A nanobody against a DUF1902 protein

An isoleucine lies in the middle of this site, on a loop that runs into a strand, with both its side chain and its backbone open to a partner. It belongs to our target, a DUF1902 domain-containing protein from a Rhodothermaceae bacterium. The structures and outcomes described here are a model's predictions, plausible but never measured.

Target: MARTYSVTISVYEDGTLAITDSDITGLIIEVSSTEELLAELPRVASELLRLNHGLTDKEIAEAALIPQIIPVDDSVHQQITTALLSLPRQLGACVDHSHSPQYA

Starting nanobody: EVQLQASGGGFVQPGGSLRLSCAASGATLSTGVAGWFRQAPGKEREFVSAINNGKREIHYYADSVKGRFTISRDNSKNTVYLQMNSLRAEDTATYYCAWSEKVYSAREFKYWGQGTQVTVSS

The predicted pose of the binder on its target:
């Protein structure tokens, strides 16, 4: 059974990305790039779901993050949206397909 | 050398208010993330509130305190505050402030102050 958690990502003109709202208690991320966000958000969300929401490792692996992006302008919005397509659909999955089946 | 000093705790009746202060030396609280945590006897330390000083000031609250507690800062005094209103017996705890230049979660604060006791009882 998949659980979904919302994450509101605000983007500032200096390239900073910050979590400004979330269903996940204690999620306080401010990063300087989308690369940093993609590296840290799945790990941090997983830890908080275990510690603050009482999820088992299986439930965490199946959980999904639903991002909402609040951009400063259309160009930044397009860049961030494209980059965040790599965000895993489930916290236990690798979106870059390095170990996933290559074929549907 | 980062040092944080939490103060303002005390004894208060239910429904009352207290204002906690966290003053810092060796850290600039107008940057990074400052937070408040609490620990009641026999319980794990829990997240209460945080203030992130990025391009826009962002306030975070645990669900149990939303609408009752307000985090704020005074950069001229290098101090962060927690205004606690409508206090309840379950708010009784030792309250700690914490700070980091950078955090990703409420569980990753690097520097911690000594606690200040808040007791809510009739």
């Amino acid at each position: 059974m998949a659980r979904t958690y919302s994450v509101t990502i605000s983007v500032y003109e200096d390239g900073t990305l910050a979590i400004t709202d979330s269903d996940i208690t204690g999620l306080i991320i401010e990063v300087s790039s989308t690369e940093e966000l993609l590296a840290e958000l799945p790990r941090v969300a997983s830890e908080l779901l275990r510690l603050n929401h009482g999820l088992t490792d299986k439930e965490i692996a199946e959980a999904a993050l639903i991002p909402q992006i609040i951009p400063v302008d259309d160009s930044v919005h397009q860049q961030i949206t494209t980059a965040l397509l790599s965000l895993p659909r489930q916290l236990g999955a690798c979106v870059d397909h390095s170990h996933s089946p290559q074929y549907a | 050398e980062v040092q944080l000093q939490a103060s303002g705790g005390g004894f208060v009746q239910p429904g009352g208010s207290l204002r906690l202060s966290c003053a810092a030396s060796g850290a600039t609280l107008s940057t990074g993330v400052a937070g408040w945590f609490r620990q009641a006897p026999g319980k794990e330390r829990e997240f209460v509130s945080a203030i992130n000083n990025g391009k826009r000031e962002i306030h975070y609250y645990a669900d149990s305190v939303k609408g009752r507690f307000t985090i704020s800062r005074d950069n001229s005094k290098n101090t962060v505050y927690l205004q606690m209103n409508s206090l309840r017996a379950e708010d009784t705890a030792t309250y700690y402030c914490a700070w980091s230049e950078k955090v990703y979660s409420a569980r990753e604060f690097k520097y911690w102050g000594q606690g200040t006791q808040v007791t809510v009882s009739s």

Numbering runs sequentially along each chain, with no antibody scheme. That isoleucine is the target's I28. The binder's CDR3 hydrogen-bonds to the backbone there and reaches the helical face beyond, while CDR2 lies by the strands. Both chains start with an N52, so mind which is which. Every change is made to the binder's best design so far, which we call the template.

1. The binder's N52 hydrogen-bonds to the target's E30, and its R107 rests on the target's L51 and hydrogen-bonds to the target's N52. What is the expected outcome of N52F with R107K? Probably diminished binding. No reliable pose emerges, so we cannot read the new contacts or assign blame to either change.

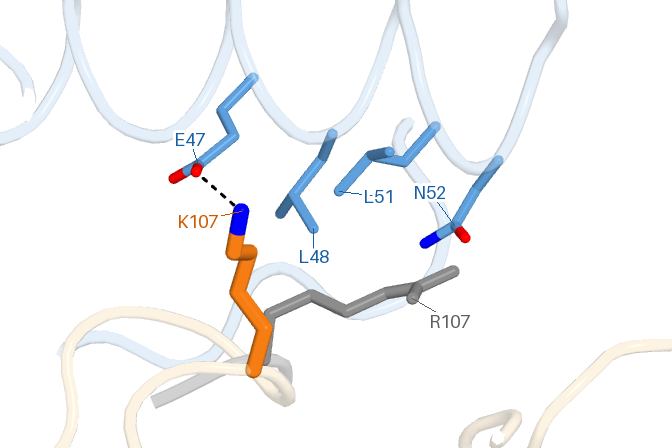
R107K beside target E47, L48, L51 and N52, with the old side chain gray, the new one orange and the target's residues blue. Only one of the repeated predictions is pictured each time, with dashes for its possible hydrogen bonds; a bond that most other predictions lack is treated as absent in the text.

2. K102, in CDR3, forms a salt bridge with the target's E36. Would you call K102N a gain or a loss for predicted binding? Seemingly a loss. Again the binder's placement is uncertain. Asparagine is shorter and uncharged, so the salt bridge is the likely thing missing.

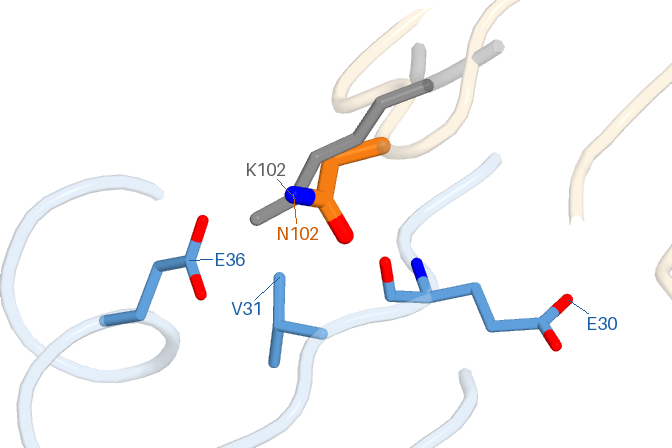
K102N with target E30, V31 and E36.

3. Return to the binder's N52 and its hydrogen bond to the target's E30. Does N52Q sacrifice predicted binding strength? No, strength is about preserved. Glutamine keeps the bond and leans on E30, and the binder's R56 gains a salt bridge with the target's D14. A longer amide apparently offers no net advantage, and the template stays.

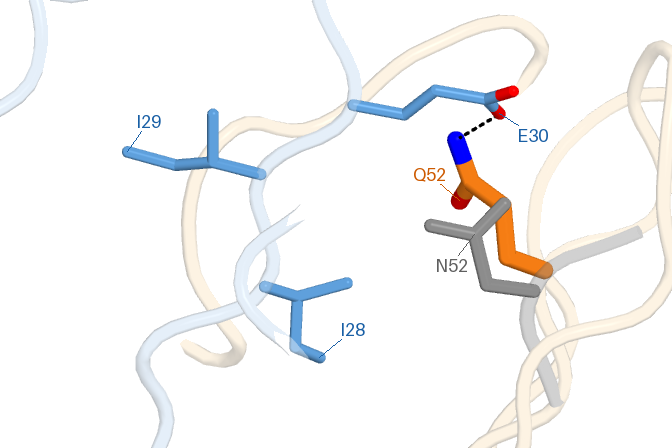
N52Q with target I28, I29 and E30.

4. R107 touches the target's L51 and hydrogen-bonds to the target's N52. What do you expect of R107Y alone? Probably improved binding. Tyrosine keeps a hydrogen bond to that asparagine and lies against it and both target leucines, L48 and L51. A ring likely covers this greasy helical patch better than a flexible, charged chain. R107Y enters the template.

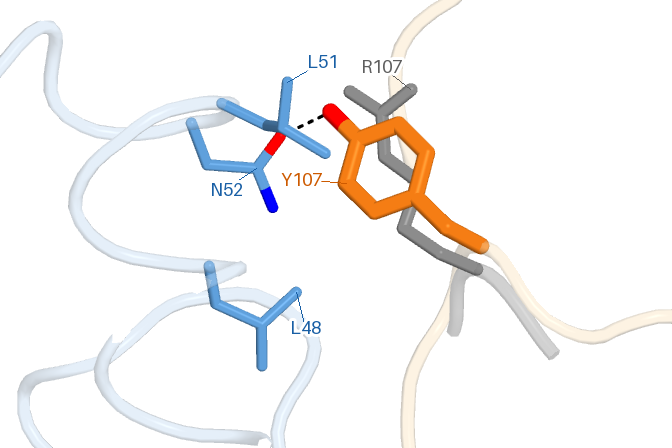
R107Y with target L48, L51 and N52.

5. G54, in CDR2, only grazes the target's E30, while Y107 has the contacts we just saw. Is G54L with Y107F a predicted gain or loss? Seemingly a loss. L54 reaches E30, and F107 keeps the packing but has no hydroxyl to bond with the target's N52. The missing bond could be the cost, but so could giving up a flexible glycine.

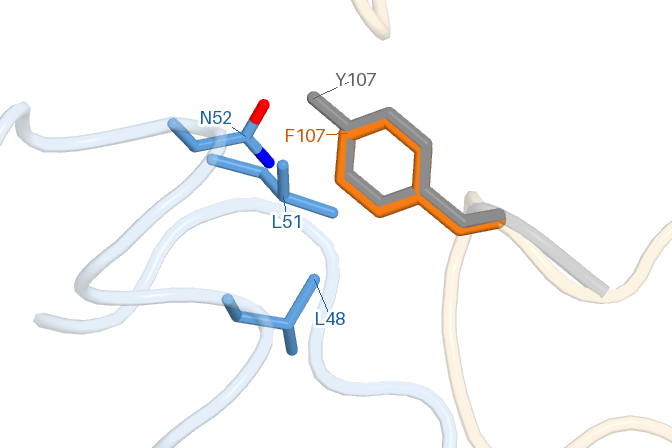
Y107F with target L48, L51 and N52.

6. Take G54 again, at the fringe of the target's E30, and K102, paired with the target's E36. Does G54Y with K102N sacrifice computed strength? Yes, a great deal. Y54 rests on E30, but N102 finds no lasting partner, and the binder's V103 leaves the target's I28. K102N was unfavorable alone, so it probably contributes; the tyrosine's share is unknown.

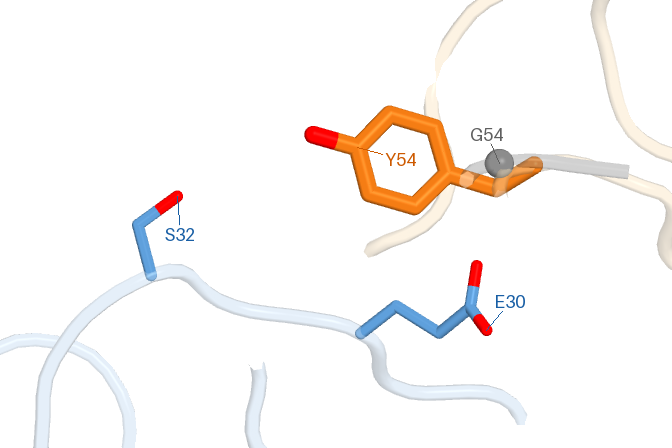
G54Y with target E30 and S32.

7. V103 sits against the target's I28. What is the expected outcome of V103Y? Probably diminished binding. The ring settles on the target's E30 instead. Next door, K102 loses its salt bridge, and Y104 loses its backbone hydrogen bond to the target's I28 and its contact with I29. The larger side chain seems to unseat this stretch of CDR3.

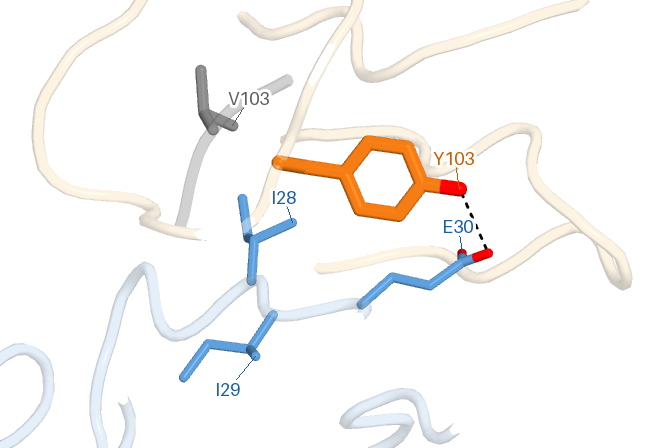
V103Y with target I28, I29 and E30.

8. In the present template, the binder's N52 merely brushes the target's I28 and E30. In your view, is N52Y a gain or a loss? Seemingly a loss, the model predicts. Tyrosine packs against E30 and hydrogen-bonds to it, while the binder's F47 loses touch with the target's T25. Perhaps the ring shifts the binder enough to outweigh the new bond.

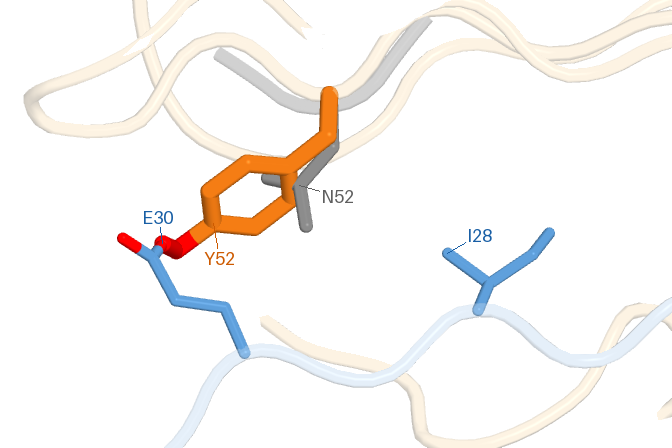
N52Y with target I28 and E30.

9. Y104 bonds backbone to backbone with the target's I28, lies against I29 and E40, and hydrogen-bonds to E36. Does Y104R sacrifice predicted strength? Yes, it does. Arginine keeps the backbone bond and the packing, and forms salt bridges with E36 and E40. But it also comes close to the target's positive R43, and the binder's salt bridges from K102 to E36 and from E108 to R43 disappear. The new charge probably disrupts pairings that were already working.

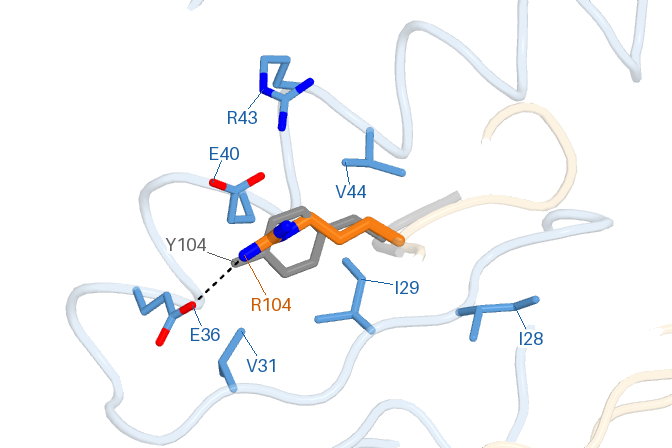
Y104R with target I28, I29, E36, E40 and R43.

10. Stay with Y104, held against the target's I28, I29, E36 and E40. What should we expect from Y104N? Probably much diminished binding. The model cannot place this binder with confidence. With neither a long charged chain nor a small amide serving as well, the position appears to favor tyrosine's broad, neutral ring.

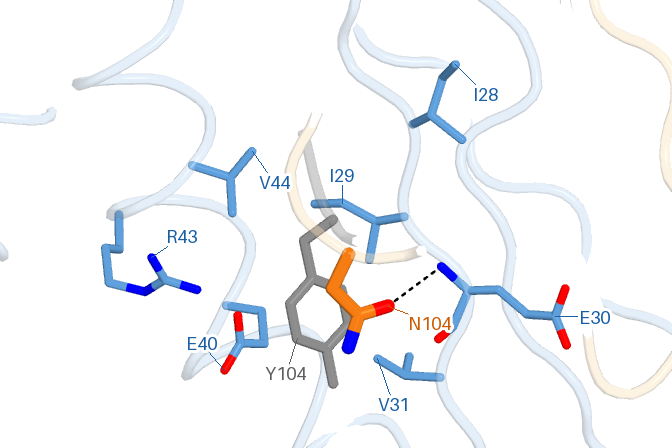
Y104N with target I28, I29, E40 and V44.

11. The binder's N52 still makes only glancing contact with the target's I28 and E30. Is N52L a predicted gain or loss? Seemingly a gain. Leucine nestles against the target's I28, I29 and E30. Close to asparagine in size but nonpolar, it likely suits the isoleucines without needing the room a ring does. N52L is carried forward.

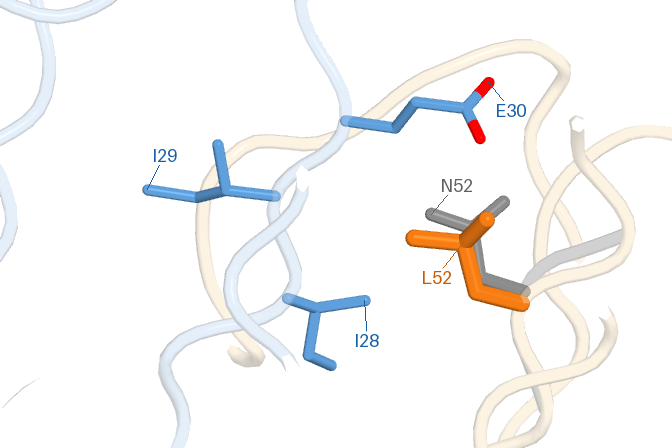
N52L with target I28, I29 and E30.

12. With L52 in place, V103 still rests on the target's I28. Does V103Y sacrifice computed strength in this setting? Yes, strength is sacrificed. The ring again goes to the target's E30. The binder's L52 and Y104 both lose the target's I29, and its Y60 loses L27, which again suggests crowding.

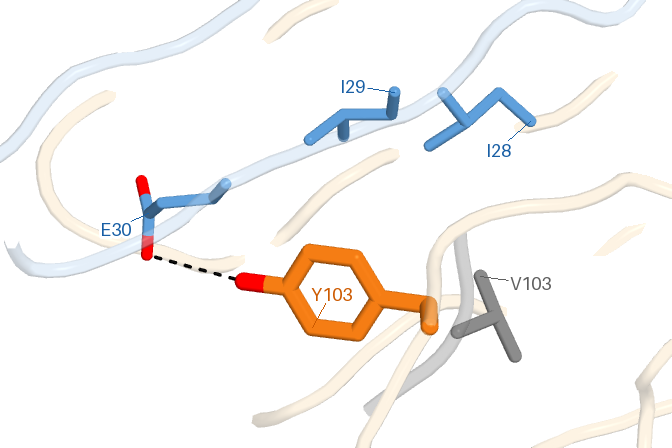
V103Y with target I28, I29 and E30.

13. L29, in the binder's CDR1, has no steady contact with the target. What is the expected outcome of L29F? Probably diminished binding. Phenylalanine makes no steady contact either, though the binder's L52 slips off the target's I29. Any effect is presumably indirect, and the contacts do not explain it.

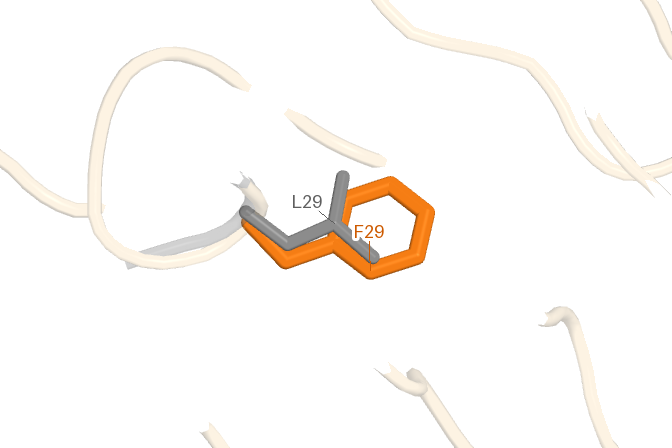
L29F, with no target residue near enough to be drawn.

14. L52 lies along the target's I28, I29 and E30, and Y104 holds I28, I29, E36, E40 and V44. Would you count L52F with Y104R as a gain or a loss? Seemingly a large loss in predicted binding. There is no trustworthy pose to inspect. Y104R was already unfavorable alone, and phenylalanine may add crowding, though we cannot separate the two.

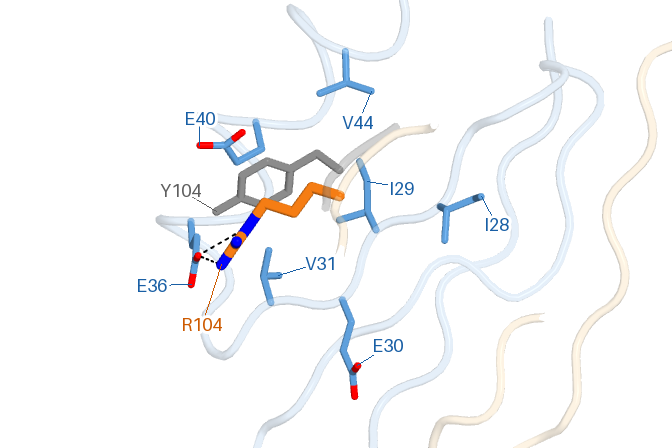
Y104R with target I28, I29, E36, E40 and V44.

15. F109, late in CDR3, also touches the target's I28 in this template. Does F109D sacrifice predicted strength? Yes, it does. Aspartate makes no lasting contact, and the binder's L52, Y60 and K102 lose the target's I29, L27 and E36, respectively. A short, charged group is likely a poor substitute for a ring in the nonpolar cluster around I28.

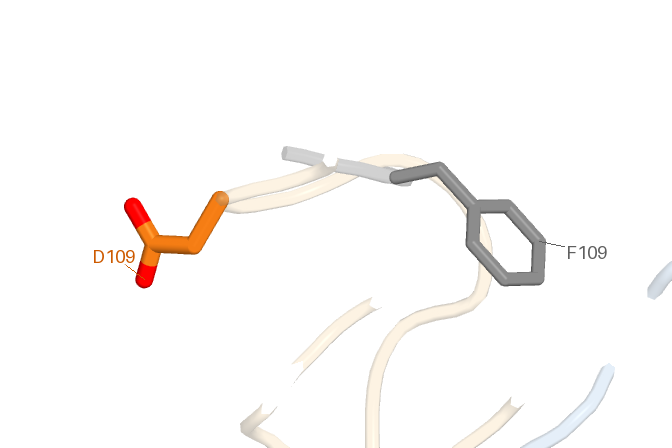
F109D, with the old binder laid onto the new pose and no target residue near enough to be drawn.

16. T31, in CDR1, makes no steady target contact, and I58, in CDR2, rests on the target's T20. What do you expect of T31P with I58Y? Probably improved binding. Y58 spreads over the target's Y12, A18, T20 and E30 and hydrogen-bonds to E30. The binder's A50 now meets the target's I28, and its R56 gains a backbone hydrogen bond to E30 and takes over from K55 the salt bridge with D14. Tyrosine's reach across the strands is a plausible reason, but P31, though still without steady contact, could help by stiffening its loop. Both changes enter the template.

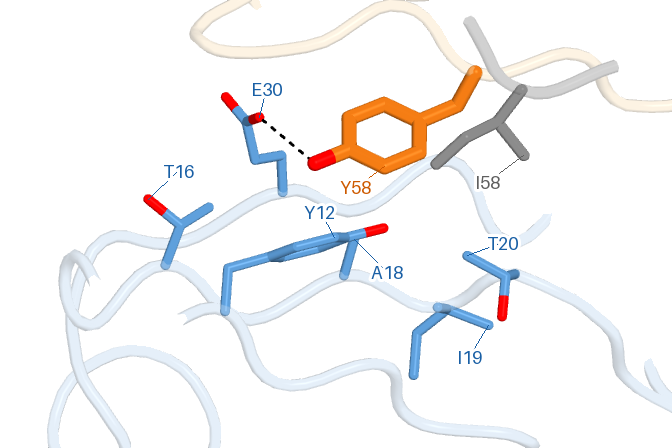
I58Y with target Y12, A18, T20 and E30.

17. Consider L52 again, against the target's I28, I29 and E30. Is L52W a predicted gain or loss? Seemingly a heavy loss. Tryptophan keeps I29 and E30 but gives up I28, as does the binder's A50. The binder's K55 stops packing against E30, and R56 loses its backbone bond there. The double ring probably pushes CDR2 off the strand.

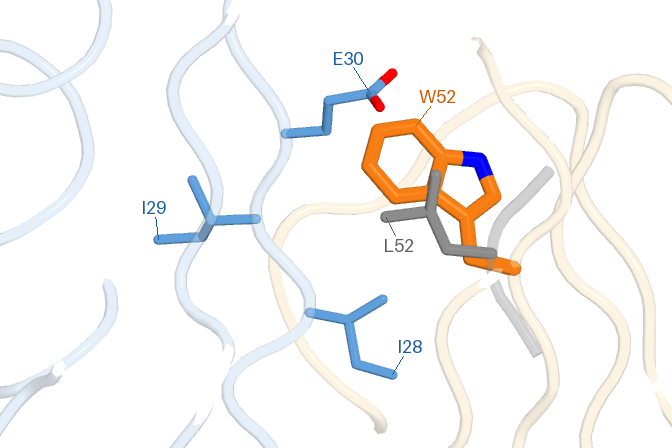
L52W with target I28, I29 and E30.

18. Y58 spans the target's Y12, A18, T20 and E30, and V103 sits on I28. Does Y58T with V103I sacrifice computed strength? Yes, severely. T58 hardly reaches T20, and I103 only skims I28 and I29. The binder's A50, K55 and R56 lose the same contacts as in the previous step, although K55 regains the target's D14. Losing the ring's coverage likely matters, but V103I may share the cost.

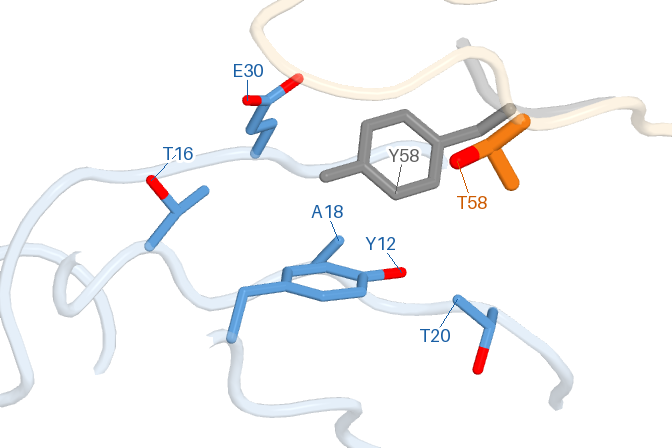
Y58T with target Y12, A18, T20 and E30.

The best design is therefore the template from step 16, carrying T31P, N52L, I58Y and R107Y. It is predicted to bind far better than the starting nanobody, with a confidently modelled interface.

Final nanobody: EVQLQASGGGFVQPGGSLRLSCAASGATLSPGVAGWFRQAPGKEREFVSAILNGKREYHYYADSVKGRFTISRDNSKNTVYLQMNSLRAEDTATYYCAWSEKVYSAYEFKYWGQGTQVTVSS

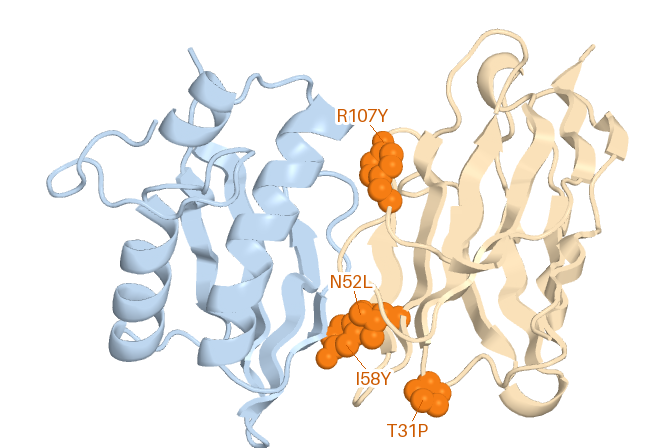
The final complex, with the target pale blue, the binder pale orange and the side chains that differ from the start as orange spheres.

So what does this target want? The predictions favor a nonpolar collar around its I28, supplied by the binder's F47, A50, L52, Y60, V103 and F109, with backbone hydrogen bonds from Y104 and A106 to the target's I28 and G26. Within that collar, they prefer a medium aliphatic side chain at 52, a compact one at 103 and a ring at 109.

They also favor tyrosine where a ring can pack and hydrogen-bond at once: binder position 104 by the target's I29, E36 and E40, position 107 by its L48, L51 and N52, and probably position 58 across the strands to its E30. Around these, the final model pairs the binder's K102, E108, R56 and K66 with the target's E36, R43, D14 and D21, respectively; of these, only K102 was tested.

The predictions argue against bulky rings at binder positions 52 and 103, removing the charge at 102, and adding one at 104 or 109. Even a new hydrogen bond or salt bridge can leave the modelled binder worse off when existing contacts are lost with it.